A binder for this site has to cover hydrophobic patches spread over several helices while also satisfying the charged and polar groups that lie among them. The target is TPR repeat-containing protein 01_04 from Orientia tsutsugamushi, and the binder is a nanobody. All structures and binding effects described here are computed, not measured.

Target sequence: MLSMLKKYPEAIKSCNLAIKYAPNCADSYYIKGMVFEKLGKHQKAIKNYDIAIKYKPNFAENYLEKGISLVSLGQYSKAKENFNLAIKYMPNLIEEYKLTIKKLTEFENFTIAKDYEQKLQILKKYS

Starting nanobody: ELQLVESGGGLVQAGGSLTVSCAASGDILLFYNFGWSRQAPGKERELVAEISFLPEEDYADTVKGRFTISRDNAKNTLYLQMNSLKPEDTAMYYCAARYTPISGGFRWHWGQGTQVTVSG

Structure prediction before any mutation:
Amino acid sequence: MLSMLKKYPEAIKSCNLAIKYAPNCADSYYIKGMVFEKLGKHQKAIKNYDIAIKYKPNFAENYLEKGISLVSLGQYSKAKENFNLAIKYMPNLIEEYKLTIKKLTEFENFTIAKDYEQKLQILKKYS
Amino acid sequence: ELQLVESGGGLVQAGGSLTVSCAASGDILLFYNFGWSRQAPGKERELVAEISFLPEEDYADTVKGRFTISRDNAKNTLYLQMNSLKPEDTAMYYCAARYTPISGGFRWHWGQGTQVTVSG
Repeated sequence: MLSMLKKYPEAIKSCNLAIKYAPNCADSYYIKGMVFEKLGKHQKAIKNYDIAIKYKPNFAENYLEKGISLVSLGQYSKAKENFNLAIKYMPNLIEEYKLTIKKLTEFENFTIAKDYEQKLQILKKYS
Repeated sequence: ELQLVESGGGLVQAGGSLTVSCAASGDILLFYNFGWSRQAPGKERELVAEISFLPEEDYADTVKGRFTISRDNAKNTLYLQMNSLKPEDTAMYYCAARYTPISGGFRWHWGQGTQVTVSG
């Protein structure tokens, strides 16, 4: 059983194993990018989102997450470009975020809805 | 197709412990947060624990400190360790999965459930 401490290195190991067996799987690079973002490693996050975009160029969340990492690096013009691409590939992105936040709030005592709220605020501010 | 199969429910004395398990199968399991919900007779279904791929764990206040969720990504198996059980923990316990990418829309998937009964 895993410890109560966060296991970010194990998440990276799991992503790397998935990449070894399916190197064209965009999803593993997307998840790996999100783990690096949680670690504060914004450039590594972006590198992985770029690989995910290479294999799945119409997956809006790759551009959204890349834009969020770019905001963390102060690269606001590039962030705006990526947020516009996210909205291009998913025009209802903002409405889906609002609906998801509402549903998480209705069903859970958890703080996961706050992560989604923060991402939505960044998207709205810099798009 | 995502499939969730629970096991390990049963009868336990108040103050006791029990572990329930959930075998998950399907495509792209890395995208799912997994969880446990419960429904007692005459009550609304309640999500009691959730765990991400990372993992990051979250718990309802009613079980915090007593229940521990975990996932074994290599076995695609989710666990709920329940300690210090109380009669009010008696419920049908459902394995739960939530697809996390927003582009797929918000969806909960549920198993068929496993009964936990706390006597005394």

Residues are numbered sequentially along each chain, not by an antibody convention. At the start, the binder's CDR1 rests against target Asp27, Tyr30 and Ile31. CDR2 covers the surface around Tyr8 and Val35, and CDR3 reaches from Phe59 and Glu61 to Leu104 and Tyr116. Each trial mutates the current lead, the best design so far, and is compared with it.

## Trial 1: L54F

The CDR2 mutation L54F improves predicted binding. Leucine lies against target Tyr8, Val35 and Lys38, and phenylalanine keeps these neighbours while adding Met34. The broader ring probably fills this largely hydrophobic patch more completely. Binder Leu30 also gains contact with target Ser28. Phe54 is carried forward.

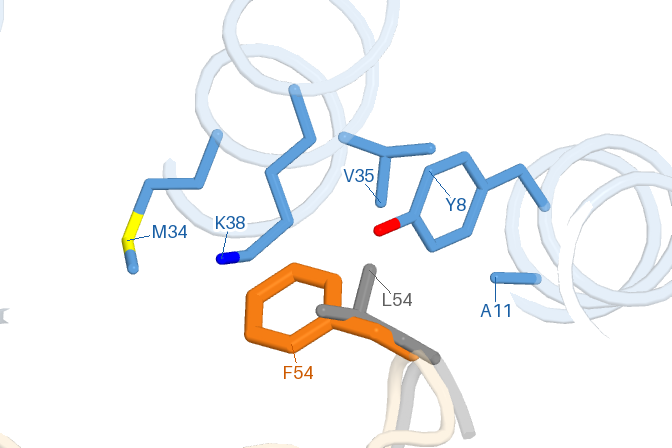
L54F among target Tyr8, Met34, Val35 and Lys38, with the old side chain in gray, the new one in orange and target residues in blue. In every panel, a dashed line is a polar contact in that particular model; only those that persist from model to model count as bonds in the text.

## Trial 2: L30I and F53V

Predicted binding improves with L30I in CDR1 and F53V in CDR2. Position 30 shifts from target Ser28 to Cys15. Position 53 gives up target Ala11, Ser14 and Cys15, keeping only Ile31. Meanwhile, binder Tyr99 gains a hydrogen bond to target Asp27, and binder Thr100 meets Ile31. Removing bulk may let the loops settle differently, but neither mutation can be credited alone. Both are kept.

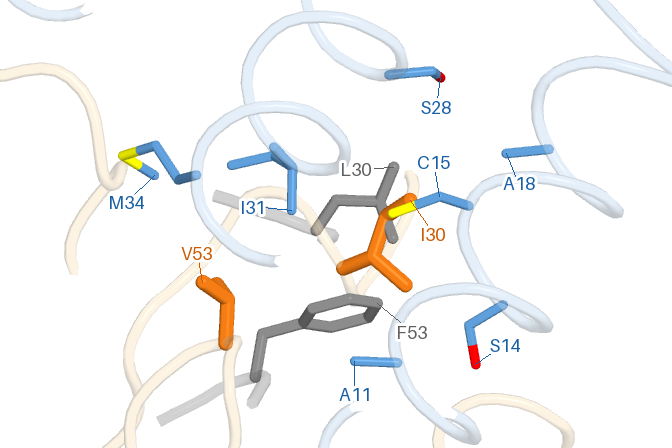
F53V and L30I near target Ser14, Cys15, Ser28 and Ile31.

## Trial 3: S52N and R98L

Together, S52N in CDR2 and R98L in CDR3 improve predicted binding. Ser52 only grazes target Ile112, whereas Asn52 hydrogen-bonds to Asp115. Position 98 trades a hydrogen bond to target Tyr116 for hydrophobic contact with Leu104, and binder Asn33 now bonds to Tyr116. The pair plausibly helps by matching an amide to an acid and one leucine to another. This variant becomes the current lead.

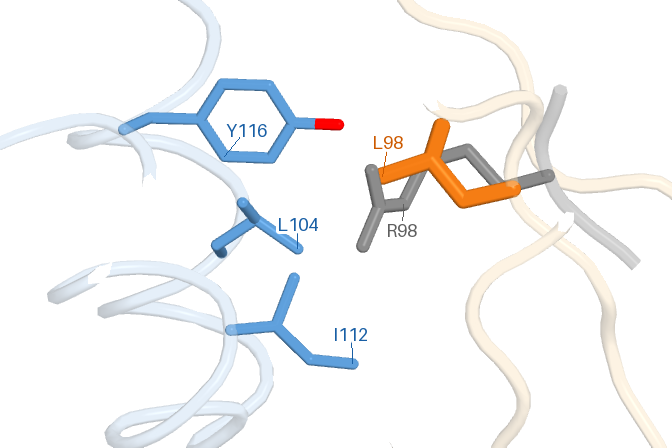
R98L beside target Leu104, Ile112 and Tyr116.

## Trial 4: I28T and P101F

With I28T in CDR1 and P101F in CDR3, predicted binding is reduced. Position 28 loses a glancing contact with target Ala18. Pro101 sits against target Tyr30, Phe59 and Glu61, and phenylalanine exchanges Phe59 for Asp27. A compact, rigid proline may suit this spot better than a large aromatic ring, although I28T could share the blame. Neither is kept.

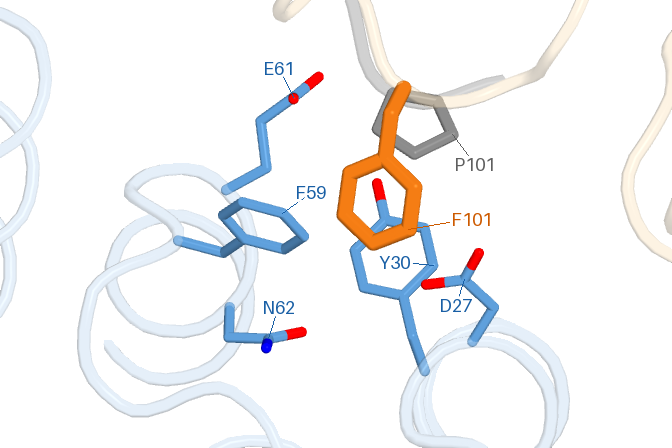
P101F with target Asp27, Tyr30, Phe59 and Glu61.

## Trial 5: Y99H and W108Y

The CDR3 mutations Y99H and W108Y reduce predicted binding. Tyr99 hydrogen-bonds to target Asp27, which the shorter histidine scarcely reaches. Trp108 covers target Leu104, Phe107 and Asn109, while tyrosine keeps Phe107 and hydrogen-bonds to Asn109 but leaves Leu104. Lost reach at either position could explain the result. The current lead stands.

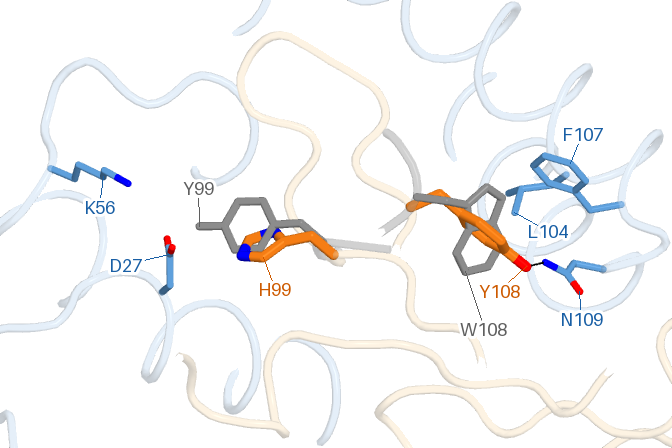
W108Y and Y99H with target Asp27, Leu104, Phe107 and Asn109.

## Trial 6: I30N and N33Y

Combining I30N and N33Y in CDR1 greatly reduces predicted binding. In the current lead, Ile30 touches target Cys15, while Asn33 rests on Ile112 and hydrogen-bonds to Tyr116. The variant cannot be placed reliably on the target, so its contacts are unknown. A polar group at a hydrophobic contact and crowding at position 33 are both possible causes. The pair is dropped.

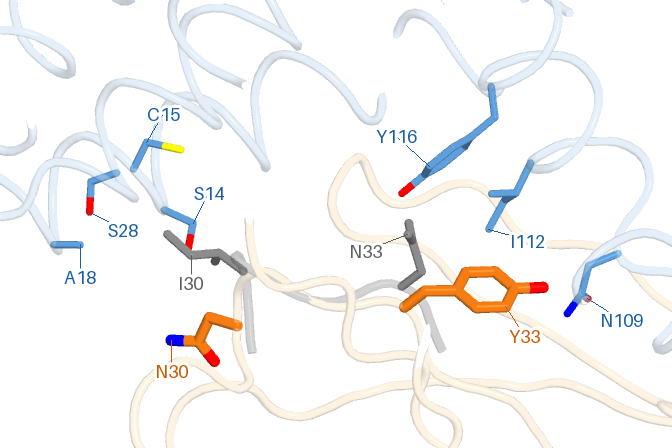
N33Y and I30N with target Cys15, Ile112 and Tyr116.

## Trial 7: I30L and P55L

I30L in CDR1 and P55L in CDR2 leave predicted binding essentially unchanged. Leu30 keeps target Cys15 and adds Ser14, and Leu55 keeps target Lys7 and adds Glu10 and Ala11. Other interactions disappear, including the hydrogen bond from binder Glu50 to the backbone of target Phe110. Gains and losses may cancel, so extra local contact need not mean a better design. The current lead stays.

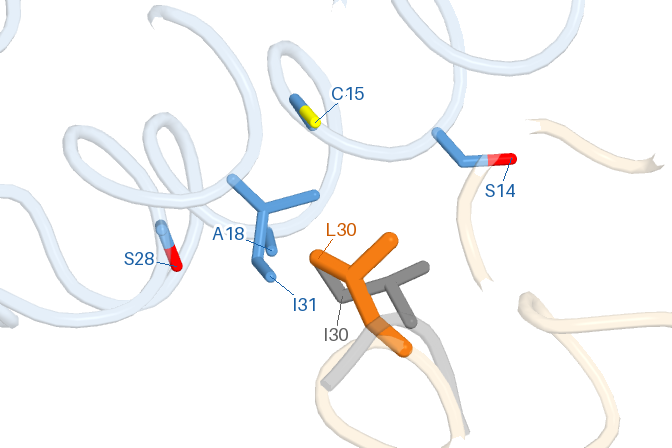
I30L near target Ser14, Cys15 and Ala18.

## Trial 8: L29F and T100V

After L29F in CDR1 and T100V in CDR3, predicted binding is about the same. Neither residue at position 29 makes lasting contact with the target. Valine at binder position 100 resembles threonine in shape and likewise touches target Ile31 and Met34. The hydrogen bond to target Tyr116 survives because it comes from the backbone. Binder Asn33 loses its own bond to Tyr116 without evident cost. Neither mutation is adopted.

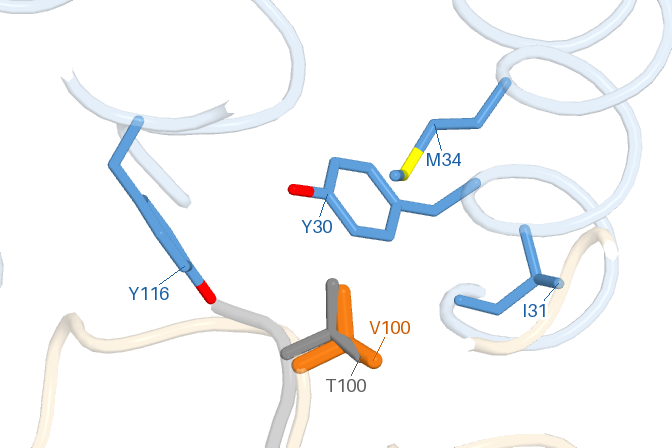
T100V beside target Ile31, Met34 and Tyr116.

## Trial 9: P101M

On its own, P101M in CDR3 sharply reduces predicted binding. Proline nestles against target Tyr30, Phe59 and Glu61, but no dependable arrangement emerges for the methionine variant. Since proline restricts the backbone, a long, flexible replacement may loosen the loop or crowd the site, a reading that also fits trial 4. Pro101 stays.

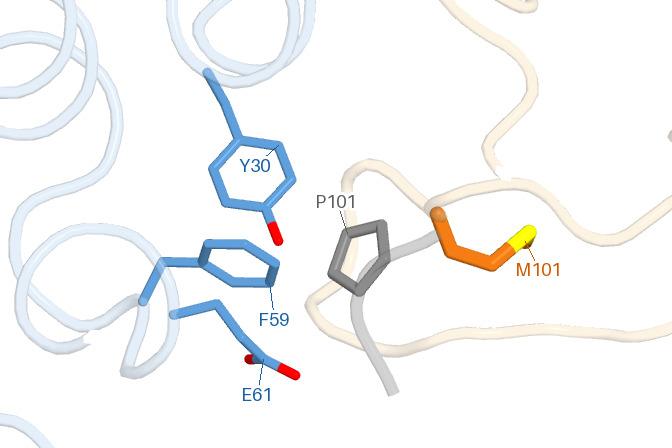
P101M, overlaid on the current lead's pose, with target Tyr30, Phe59 and Glu61.

## Trial 10: S103Y and G105R

The CDR3 pair S103Y and G105R greatly reduces predicted binding. Binder Ser103 touches target Phe59 and hydrogen-bonds to Glu61 through its backbone and side chain. Tyrosine keeps Phe59 but bonds to target Asp27 and Lys56 instead. Gly105 brushes target Glu96, while arginine finds no stable partner. Losing the hold on Glu61 is a plausible cause, though replacing glycine could also strain the loop. Both are discarded.

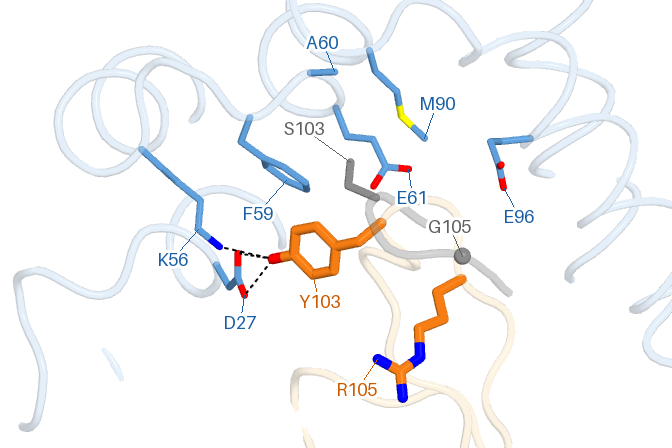
S103Y and G105R with target Asp27, Lys56, Phe59, Glu61 and Glu96.

## Trial 11: F31A

The CDR1 mutation F31A reduces predicted binding. Phe31 lies across target Cys25, Asp27 and Ser28, whereas alanine touches Asp27 and Ile31. A methyl group probably cannot replace the surface that the ring covers. The effects also spread, with binder Glu50 losing its hydrogen bond to target Asn109. Phe31 is retained.

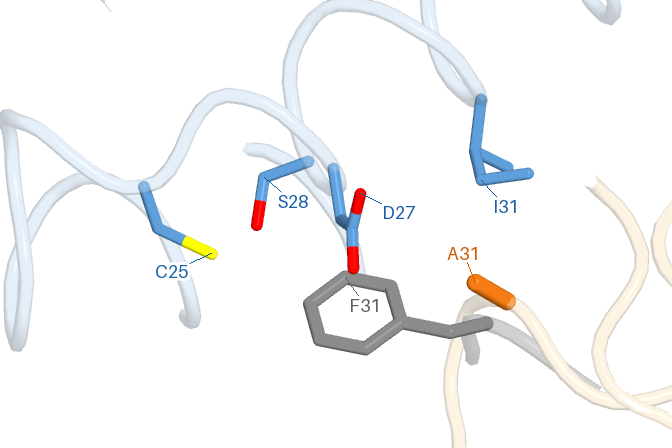
F31A against target Cys25, Asp27, Ser28 and Ile31.

## Trial 12: F31A and Y99W

When F31A is joined by Y99W in CDR3, predicted binding is again reduced. Ala31 touches only target Ile31. Trp99 rests against target Asp27 without the hydrogen bond that tyrosine makes, and framework Asn73 leaves target Ser14. Since F31A is unfavorable alone, tryptophan's own effect is unclear, but it does not rescue the loss. Neither mutation is kept.

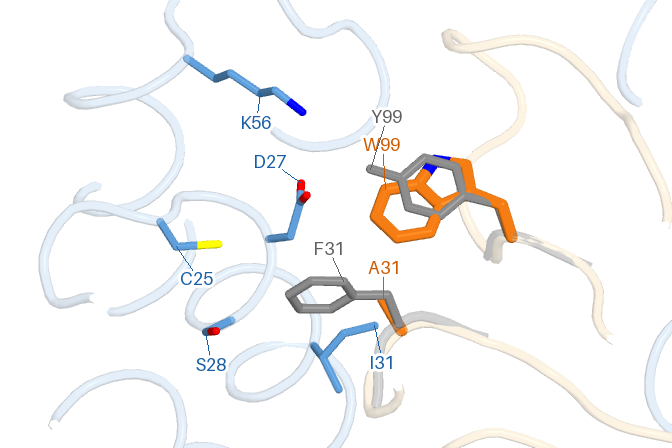
F31A and Y99W near target Cys25, Asp27, Ser28 and Ile31.

## Trial 13: F31V and S103Y

With F31V in CDR1 and S103Y in CDR3, predicted binding is strongly reduced. The modelled complex is too uncertain to reveal new contacts. The mutations remove the ring that covers target Cys25, Asp27 and Ser28 and the serine that bonds to Glu61. Earlier trials make either a reasonable suspect, and both are set aside.

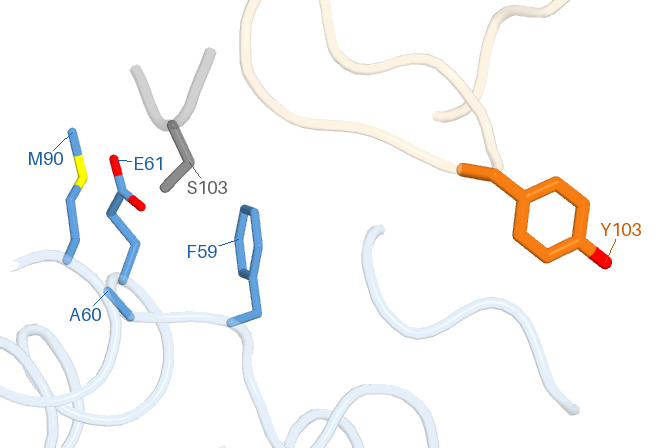
S103Y, superimposed on the current lead's pose, with target Phe59, Ala60, Glu61 and Met90.

## Trial 14: D58L and S103K

D58L in CDR2 and S103K in CDR3 bring a large reduction in predicted binding. Asp58 hydrogen-bonds to target Thr111, while leucine only skims Glu108 and Thr111. Lysine at binder position 103 still touches target Phe59 but loses the bonds to Glu61 and forms no salt bridge with it. An opposite charge seems no substitute for serine's fit, although D58L may contribute too. The current lead is retained.

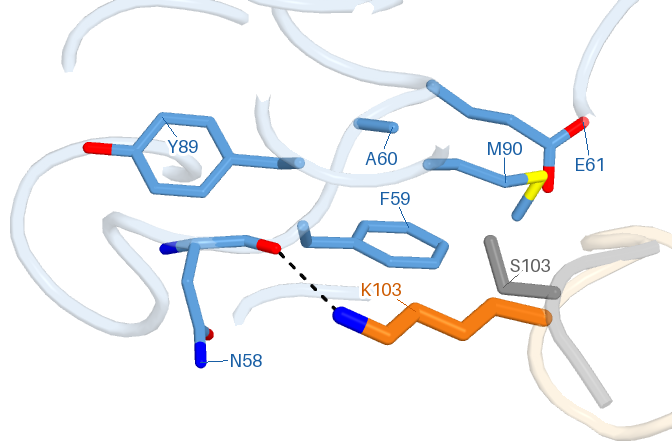
S103K beside target Phe59, Ala60 and Glu61.

## Trial 15: F54L

Restoring the original CDR2 residue with F54L greatly reduces predicted binding. Leucine touches target Tyr8, Met34, Val35 and Lys38 just as phenylalanine does, so the contacts do not explain the loss. The ring may fit the same neighbours more snugly. As in trial 1, an isolated mutation favors Phe54, which stays.

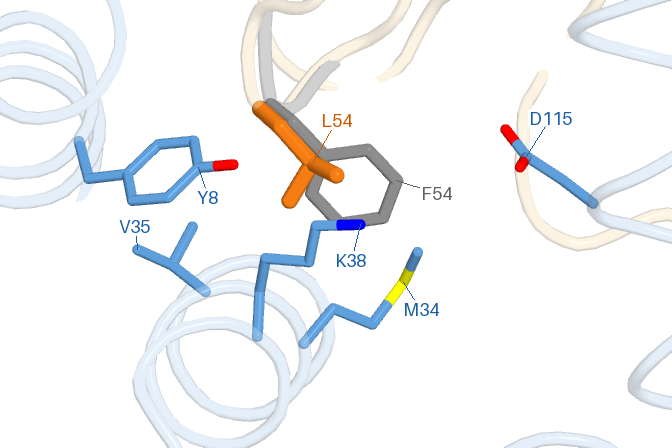
F54L among target Tyr8, Met34, Val35 and Lys38.

## What the predictions favor

The best design is the one from trial 3, carrying L30I, S52N, F53V, L54F and R98L. Its predicted binding is greatly improved over the start, and its interface is modelled with confidence.

Final nanobody: ELQLVESGGGLVQAGGSLTVSCAASGDILIFYNFGWSRQAPGKERELVAEINVFPEEDYADTVKGRFTISRDNAKNTLYLQMNSLKPEDTAMYYCAALYTPISGGFRWHWGQGTQVTVSG

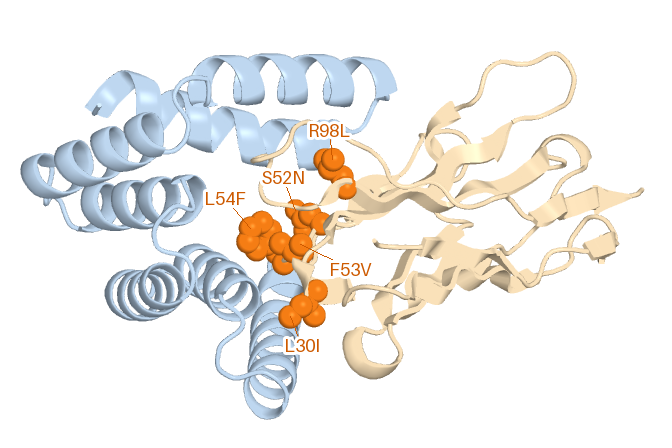
The final complex, with the target in pale blue, the binder in pale orange and side chains that differ from the start as orange spheres.

The clearest preferences come from single mutations. The predictions favor an aromatic ring at binder position 54, against target Tyr8, Met34, Val35 and Lys38, and another at position 31, over target Cys25, Asp27 and Ser28. They also favor proline at position 101, beside target Tyr30 and Phe59.

Paired mutations give more tentative support to well-placed polar groups: binder Ser103 for target Glu61, Tyr99 for Asp27, Asn52 for Asp115 and Asp58 for Thr111. They also point to aliphatic side chains at binder positions 30 and 53, and to hydrophobic cover for target Leu104 from Leu98 and Trp108.

The changes to avoid, on these predictions, are shrinking Phe31 or Phe54, putting a larger residue in place of Pro101 and, less certainly, adding bulk at positions 33 and 103. This target appears to want closely fitted nonpolar side chains, flanked by polar ones of a length that meets their hydrogen-bond partners.